# Binding a Paenibacillaceae peptidase

An arginine, flanked by two others on the same helix, marks this site on a peptidase from Paenibacillaceae. The binder facing it is a 71-residue helical minibinder. Every structure and effect described here comes from computer prediction, not measurement.

Target sequence: MDWDQNRGTYHAFISLGAMCQTAHQLRRLGLRRFSGPLDWFITNSSPKLSHLLNTRFNGFMELNNLRHINIVDNHYVLRDTVYQVDSYHDFPVHYNPNQLYPQFKEQVDRRISRFLNTIKTGPVCFVRTHTSSSEARLLEQALYNISHRDFRMLIVNLHNQRGKGVIYEDWGLQRVSSVTIPSGRDWRGSNHHWDLIMKGFN

Starting binder: MSEEDREFFKDFFGEFFGGRTDKAFPNEKNPEFIEARAKGIAAAYQDEEVQKRLRELDLSPHEVIHLLYLN

Co-folded model of the target and the binder:
């Protein structure tokens, strides 16, 4: 689908990852008006994300699926090994993760419940980075199974090539449009290029 | 967040951030920010009133710290 055909008004804007940039930019643009269950996680596998959506988050972040894989920035990095989703900012090293898990899971479950209700109620614009055309096809099928029929998915990929700006791509998917933009200075991405591509979305 | 919520969290997190205020850090790579954020998050999980407000706002401690101290 051509990118310009998606401009208009949506019931909600929801990040599908792959990283924190998406949720950050959607909030900065005034589009993300509530917290989603994937906003602050790293979704390392798009096929596993498709499965997570199809199961309506069944077993997501269950304690038995969590493994400590690293320590970064004074936090334990925990991975849900079923869905290949990482938490970087929920478990400071000052506590055993088991001590914080009940509060963490309660928040995740509230966000899941709101997500599942919201996506059924009206047309949602989903946004994801770091996604190929074949991965997007599988995600489109999963979203079609669980969402309001008039959903859209925007894929915003990143490049570091000097002199290249915004590159629009049509992958021939009915509800998916793709763009590649300069990656920006840090994890937040390029405010300028997010402003350009998201103009006319409400 | 209301202005009242912002003032509450600034008061709570201020000891970890050296009394600095909104947008003091351009990014999260500064070692001082990294240490302050981890300590602030740990303290927030121990405080009942902080946790109550976080649930009402549907925010985690790291989200509030980023809203207050990162641009």
């Amino acid at each position: 689908m051509d990118w310009d055909q998606n401009r208009g008004t949506y019931h909600a804007f929801i990040s599908l990852g792959a990283m924190c940039q998406t949720a950050h930019q959607l909030r900065r643009l005034g589009l993300r008006r509530f917290s989603g269950p994937l906003d602050w996680f790293i979704t390392n596998s798009s096929p596993k994300l498709s499965h997570l959506l199809n199961t309506r988050f069944n077993g997501f972040m269950e304690l038995n699926n969590l493994r400590h894989i690293n320590i970064v920035d004074n936090h334990y990095v925990l991975r849900d090994t079923v869905y290949q989703v990482d938490s970087y900012h929920d478990f400071p090293v000052h506590y055993n993760p088991n001590q914080l898990y009940p509060q963490f899971k309660e928040q995740v479950d509230r966000r899941i419940s709101r997500f599942l209700n919201t996506i059924k109620t009206g047309p949602v614009c989903f946004v994801r980075t770091h996604t190929s055309s074949s991965e997007a096809r599988l995600l489109e099928q999963a979203l079609y199974n669980i969402s309001h029929r008039d959903f859209r998915m925007l894929i915003v990929n990143l490049h570091n090539q000097r002199g290249k700006g915004v590159i629009y791509e049509d992958w021939g998917l009915q509800r998916v449009s793709s763009v590649t933009i300069p990656s920006g200075r840090d994890w937040r991405g390029s405010n300028h290029h997010w402003d350009l591509i998201m103009k006319g979305f409400n | 967040m209301s202005e009242e919520d912002r003032e509450f969290f600034k008061d709570f997190f201020g000891e970890f951030f050296g009394g600095r205020t909104d947008k003091a850090f351009p990014n999260e790579k500064n070692p001082e920010f990294i240490e302050a954020r981890a300590k602030g998050i740990a303290a927030a999980y121990q405080d009942e009133e902080v946790q109550k407000r976080l649930r009402e706002l549907d925010l985690s401690p790291h989200e509030v710290i980023h809203l207050l101290y990162l641009n």

That arginine is the target's Arg111, and its companions are Arg110 and Arg114. All mutations are in the binder. Each design is made from the running best and compared with it, beginning with the starting sequence, and only a design that improves on it passes its mutations on.

## The binder's tail, Asp58 and helix 2

Binder Lys39 grazes target His94, and binder Asn71 grazes target Arg188. Should we expect K39N+N71D to boost binding?

No, expect a decline. Neither new side chain holds a steady contact, and the binder's helix 2 loses some of its contacts with target Asn74, His94 and Tyr95. Packing gained elsewhere apparently fails to compensate. This design alone cannot say which mutation is responsible.

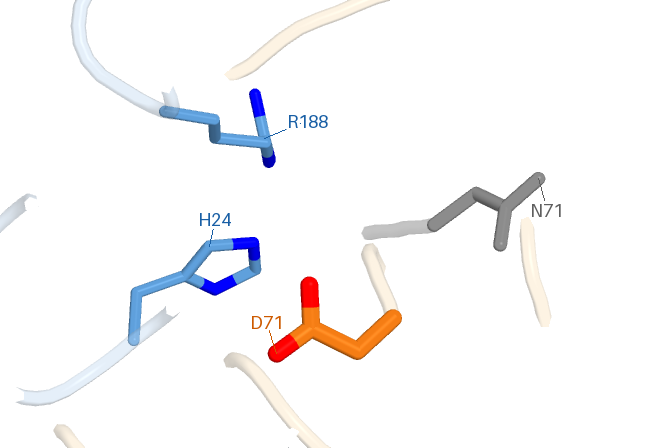
N71D near target His24 and Arg188, with the old side chain gray, the new one orange and target residues blue. Only one of the repeated predictions is pictured each time, with dashes for its possible hydrogen bonds; a bond that most other predictions lack is treated as absent in the text.

Binder Asp58 forms salt bridges with all three clustered target arginines, and its backbone hydrogen-bonds to target Ser35 and Arg111. Binder Asn71 only brushes the target. Would D58S+N71D be preferred over the running best?

No, the running best is predicted to bind far better. The variant has no reliable placement on the target. A likely reason is that neutral serine cannot replace a carboxylate amid so much positive charge, though the two mutations are not separated here.

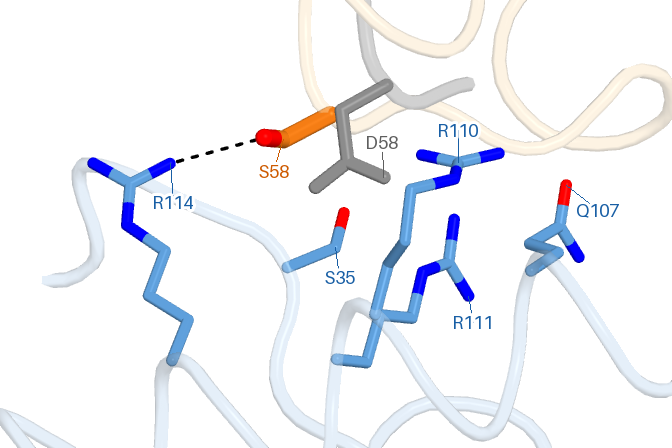
D58S with target Ser35, Gln107, Arg110, Arg111 and Arg114.

Binder Ala38, in helix 2, rests against target Asn74. Could A38S cost the binder some of its grip?

Yes, the modelled grip loosens. Serine rests against the same residue, so the contacts do not explain the loss. Perhaps its hydroxyl gives up water without finding a good partner in return.

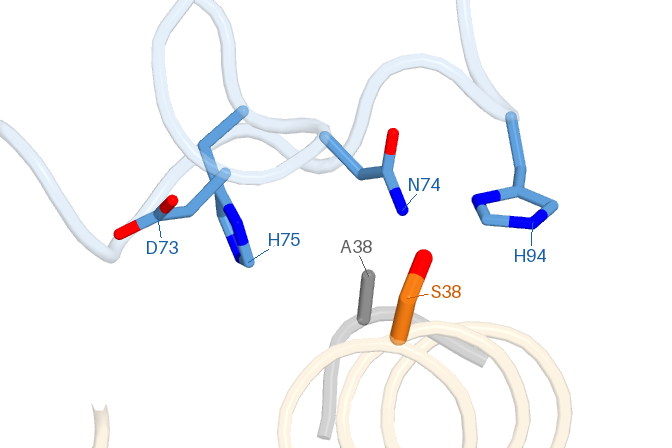
A38S with target Asp73, Asn74, His75 and His94.

Asn71, the binder's C-terminal residue, lies just within reach of target Arg188. How does binding shift, if at all, with N71D alone?

Predicted binding shifts upward, and this design becomes the running best. Binder Asp71 forms a salt bridge with target Arg27, while the backbone of binder Leu70 gains a hydrogen bond to target Arg188. The added charge plausibly anchors the tail. This also points to K39N and D58S as the liabilities in the earlier pairs.

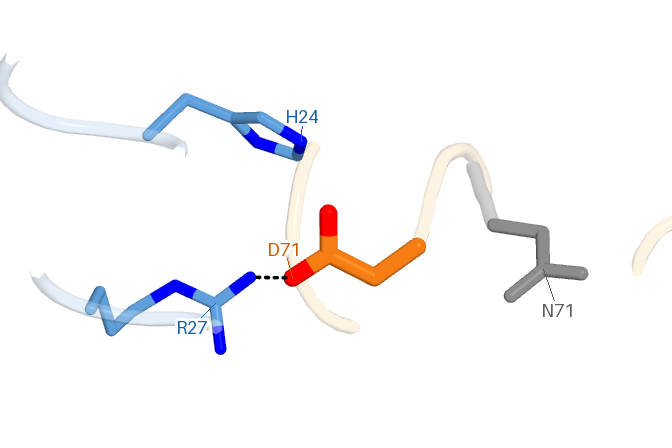
N71D with target His24 and Arg27.

## Helices 2 and 3 and the Asp58 loop

Binder Glu35 hydrogen-bonds to target Asn74, binder Tyr45 lies against target Leu100, and binder Ser60 skims target Gln107 and Arg111. Is E35T+Y45W+S60D a favorable change?

It is predicted to be neutral, and is set aside. The tryptophan spreads across target Pro92, Leu100, Gln103 and Phe104 and hydrogen-bonds to the backbone of target Asp90. The new aspartate pairs with target Arg111 but sits near the like charge of Asp90. Meanwhile, the threonine gives up the bond to Asn74, and binder Asp58 loses its bridges to target Arg110 and Arg111. Gains and losses may cancel.

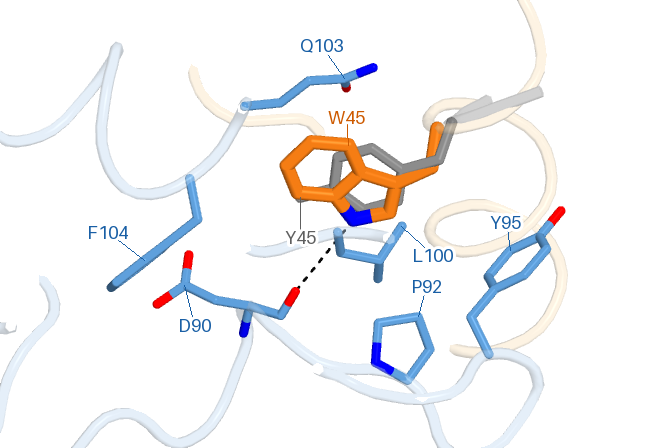
Y45W with target Asp90, Pro92, Tyr95, Leu100, Gln103 and Phe104.

The methyl group of binder Ala38 still meets target Asn74. Should we expect A38N to strengthen binding?

No, expect a steep decline. No trustworthy bound arrangement emerges, so there are no new contacts to read. Together with the serine result, this suggests a snug spot that tolerates added bulk and polarity poorly.

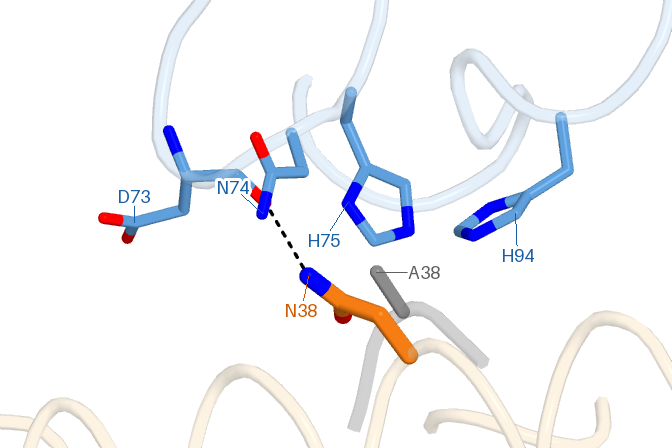
A38N with target Asp73, Asn74, His75 and His94.

Binder Ile41 leans on target Pro92, binder Asp58 engages the arginine cluster, and binder Leu67 lies along target Arg27. Would I41L+D58E+L67F be preferred for engaging the target?

No, the running best is expected to bind far better, and the variant cannot be placed with confidence. Each mutation keeps its chemical class, so shape or reach probably matters. Glutamate may carry its charge too far for the arginines, but either hydrophobic replacement could also be responsible.

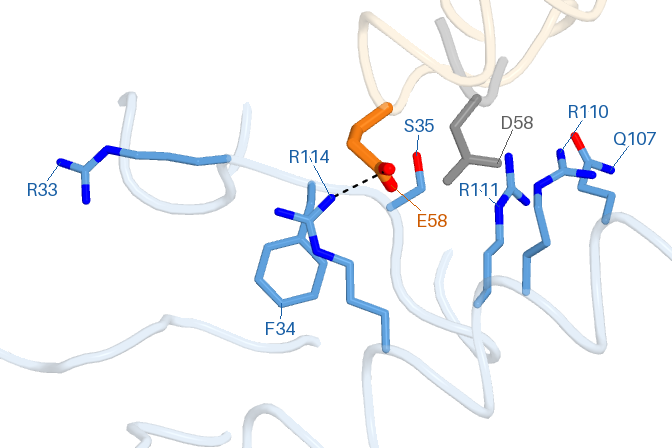
D58E with target Ser35, Arg110, Arg111, Arg114 and their neighbors.

Binder Arg55, in helix 3, forms a salt bridge with target Glu106 while sitting near the like charge of target Arg110. Could R55K weaken the binder's hold?

No, the computed hold stays about as before, and arginine is kept. Lysine makes only glancing contact with either target residue, so it may shed an attraction and a repulsion together.

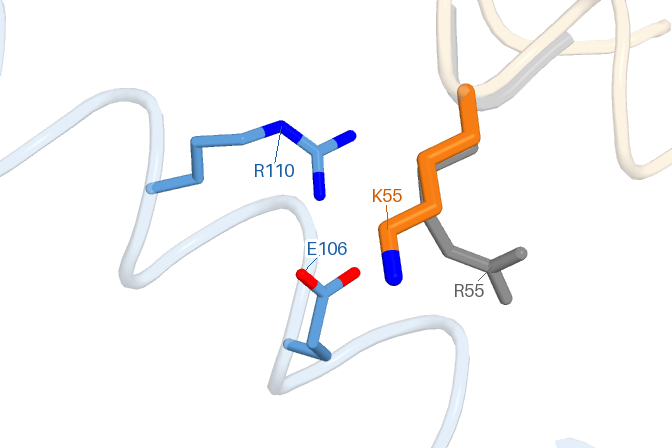
R55K with target Glu106 and Arg110.

## The binder's outer positions and contact face

Binder Glu7, in helix 1, and Lys29, in the following loop, have no lasting contact with the target. Which way, if any, does binding move with E7K+K29G?

It moves upward in the prediction, and both mutations join the running best. Neither new residue engages the target, and binder Glu35 loses its hydrogen bond to target Asn74, so the contacts do not explain the gain. Altered loop flexibility or charge distribution might.

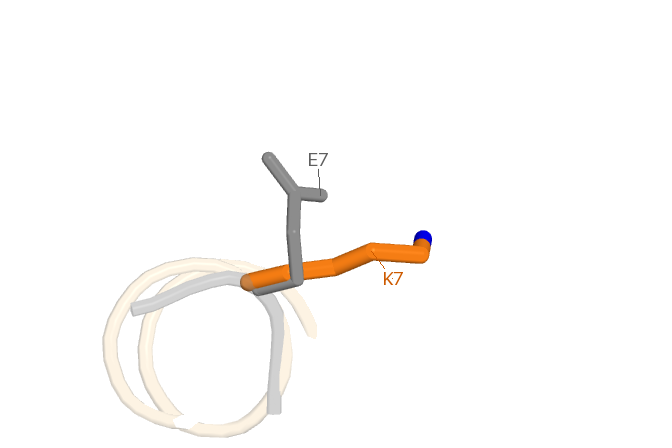
E7K, with no target residue close enough to draw.

Binder Ala38 now sits lightly against target Asn74 and nearby residues, while binder Ser60 skims target Gln107 and Arg111. Is A38S+S60D favorable for binding?

No, it is predicted to be unfavorable. The new serine hydrogen-bonds to Asn74, and the aspartate bridges to Arg111, again close to target Asp90. However, Arg111 loses its salt bridge with binder Glu63 and its bond to the backbone of binder Asp58. The added acid may compete for an arginine that already has partners, although A38S, harmful alone earlier, could account for the decline.

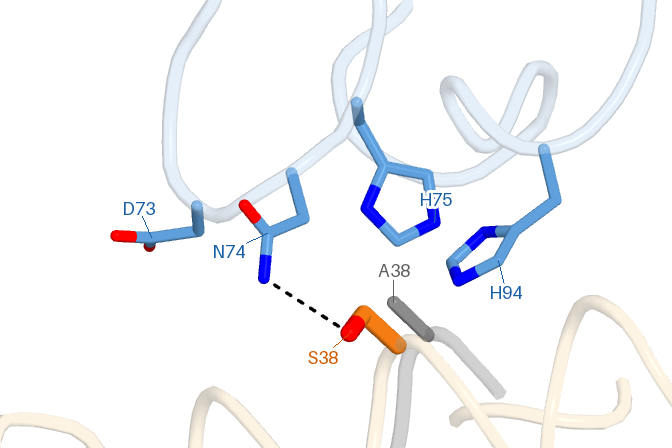
A38S beside target Asp73, Asn74, His75 and His94.

Binder Gln46 hydrogen-bonds to target Tyr95, and binder Leu59 brushes target Ser35, Gln107 and Arg111. Binder Glu63, in helix 4, bonds to and rests on target Trp40 while pairing with Arg111. Could Q46L+L59R+E63Q cost the binder some grip?

Yes, the predicted grip loosens greatly. The new leucine meets target Tyr95, Gln99 and Leu100 but cannot keep the hydrogen bond. The glutamine retains Trp40 without the salt bridge, and the arginine lands near target Arg27. Removing an acid and adding a base probably suits this positive surface badly, though no mutation is isolated.

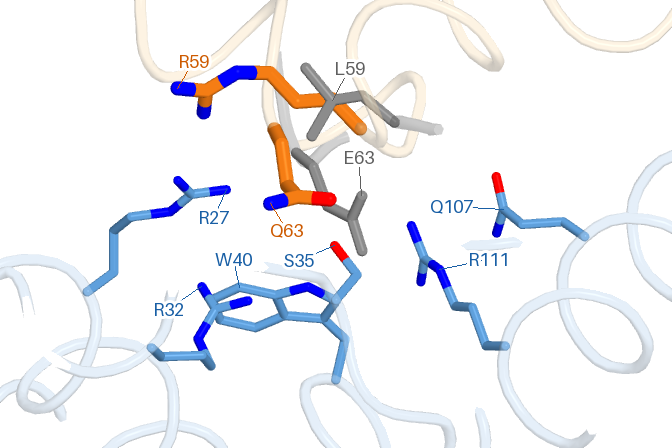
L59R+E63Q with target Arg27, Arg32, Ser35, Trp40, Gln107 and Arg111.

Binder Pro26, in a loop, just reaches target Arg188, and binder Val64, in helix 4, has no steady target partner. Should we expect a boost from P26F+V64A?

Yes, a boost is predicted, and both mutations are carried forward. Neither new residue settles against the target. Binder Asp58 gains packing against target Arg111, while hydrogen bonds to target Ser35 and Trp40 disappear. These contacts offer no clear explanation; the effect may come through the binder's own shape.

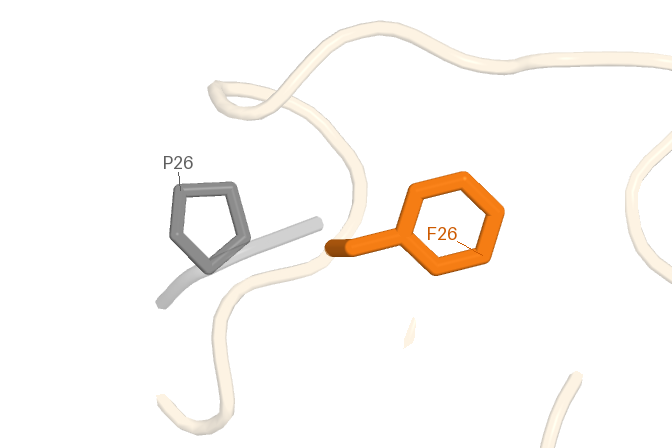
P26F with the old binder laid onto the new pose and no target residue close enough to draw.

## Helix 1 and the loop beyond it

Glu3, near the binder's N terminus, makes no steady contact with the target. Would E3K be preferred over the running best?

No, neither is predicted to bind better, so glutamate stays. Lysine also finds no target partner, which suggests that this charge is too remote to matter.

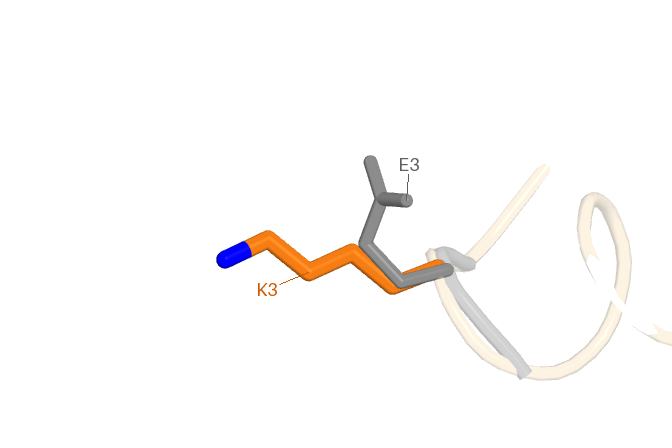
E3K, with no target residue near enough to show.

Binder Lys23 sits in a loop without engaging the target. Could K23P loosen the binder's hold?

No, the modelled hold is essentially unchanged, and the running best stands. Proline also stays clear of the target, and the loop apparently tolerates its more restricted backbone.

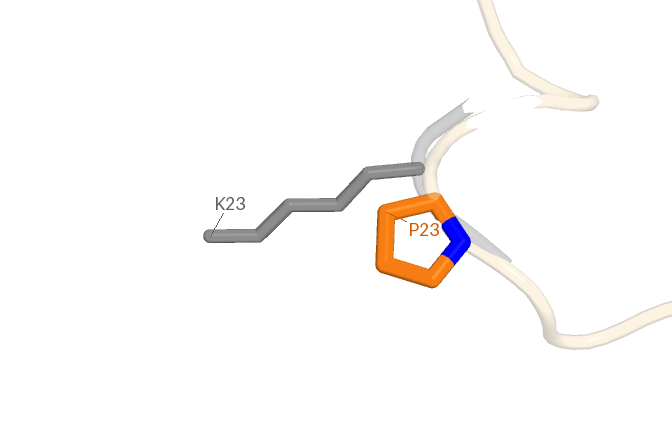
K23P, with no target residue within drawing distance.

Binder Gly14, in helix 1, lacks a target partner, as does binder Lys23. How does binding shift, if at all, with G14N+K23P?

No real shift is predicted, and the pair is not kept. Both new residues remain out of steady contact, consistent with tolerant positions away from the interface.

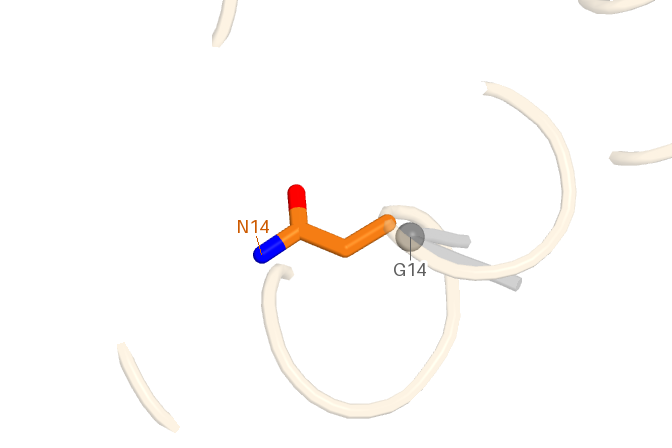
G14N, with no target residue close enough to draw.

## Helix 2 and its surroundings

Binder Ala38 rests on target Asn74, binder Ser60 grazes target Asp90, Gln107 and Arg111, and binder Leu67 lies against target Arg27. Is A38N+S60N+L67D a favorable change?

No, it is predicted to be strongly unfavorable, even though each new residue finds a polar partner. Binder Asn38 bonds to the backbone of target Asp73, binder Asn60 bonds to Asp90, and binder Asp67 forms a salt bridge with Arg27. Elsewhere, binder Arg37, His62 and His66 lose interactions with target Asp73, His89 and Trp40, respectively. A38N is the natural suspect given its earlier effect alone, but the others may contribute.

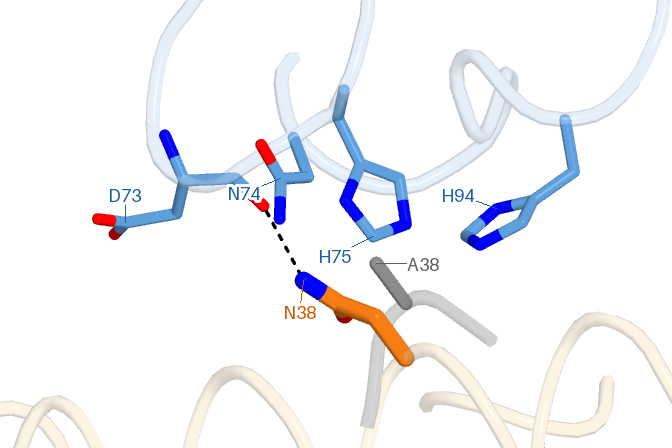
A38N beside target Asp73, Asn74, His75 and His94.

Neither binder Gly14 nor binder Asp47, in the loop after helix 2, holds a target contact. Should we expect G14N+D47N to improve binding?

No, expect about the same, so the running best remains. Neither asparagine engages the target, and the removed charge seems to contribute little.

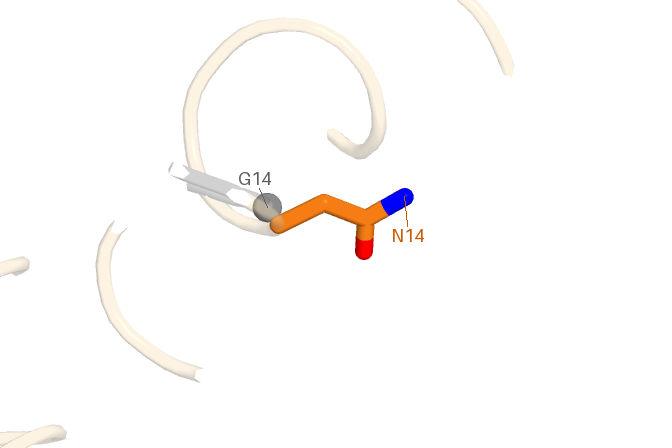
G14N, with no target residue near enough to show.

Binder Gly29 has no steady partner, while binder Ile41 and Gln46 rest on target Pro92 and Tyr95, respectively. Would G29S+I41E+Q46K be preferred over the running best?

Yes, it is predicted to bind better, and it takes over. The glutamate keeps the Pro92 packing and adds a hydrogen bond to target His75, the lysine lies against Tyr95, and the serine makes no lasting contact. Binder Tyr45 gains a backbone bond to target Gln103 and binder Glu63 regains its bond to target Trp40, although binder Arg37, His62 and His66 each lose an interaction. Glutamate's carbon stem and polar tip plausibly suit this spot, but the credit belongs to the three mutations together.

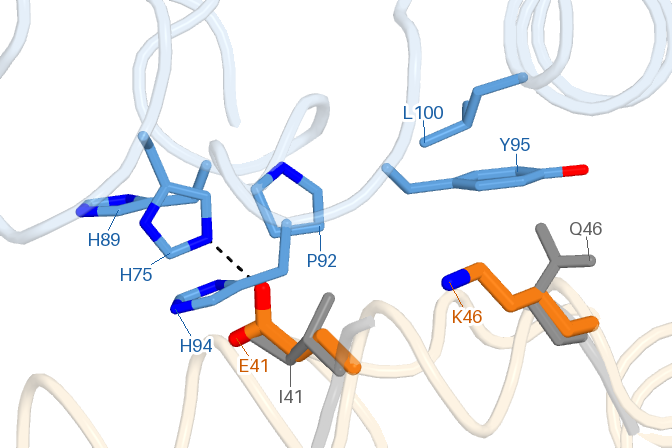
I41E+Q46K with target His75, His89, Pro92, His94, Tyr95 and Leu100.

## The whole interface

That design is the best overall and is predicted to bind far better than the start, from which it differs by E7K+P26F+K29S+I41E+Q46K+V64A+N71D.

Final binder: MSEEDRKFFKDFFGEFFGGRTDKAFFNESNPEFIEARAKGEAAAYKDEEVQKRLRELDLSPHEAIHLLYLD

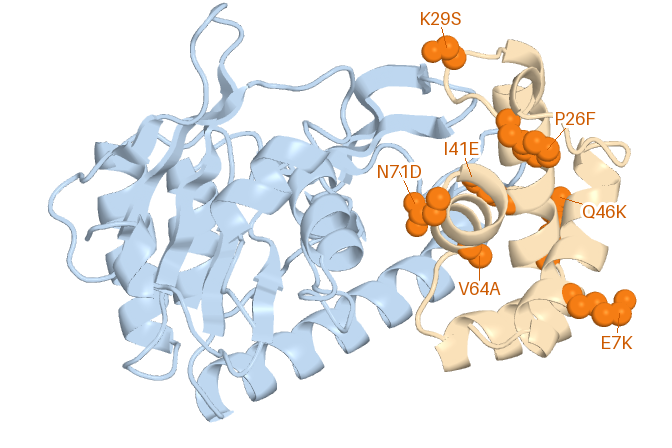
The final complex, with the target pale blue, the binder pale orange and side chains that differ from the start as orange spheres.

The predictions favor well-placed acids facing the target's arginines. Binder Asp58 engages target Arg110, Arg111 and Arg114, and binder Glu63 links Arg111 with target Trp40. Every design that replaces either acid fares far worse, though always with other mutations present. Binder Asp71, opposite target Arg27, is the one gain traced to a single mutation.

Along the binder's helix 2, the predictions favor a small alanine at 38 against target Asn74, probably lysine at 39 beside target His94, and an aromatic ring at 45 over target Pro92 and Leu100. In the best design, binder positions 41 and 46 hold long side chains that pack against the target despite their charged tips, and leucine at 67 lies along target Arg27.

They argue against larger polar residues at binder position 38 and, less certainly, against positive charge at 59. An extra acid at 60 appears in no improved design and may draw target Arg111 away from its partners. A new hydrogen bond or salt bridge is best weighed against the contacts that disappear with it.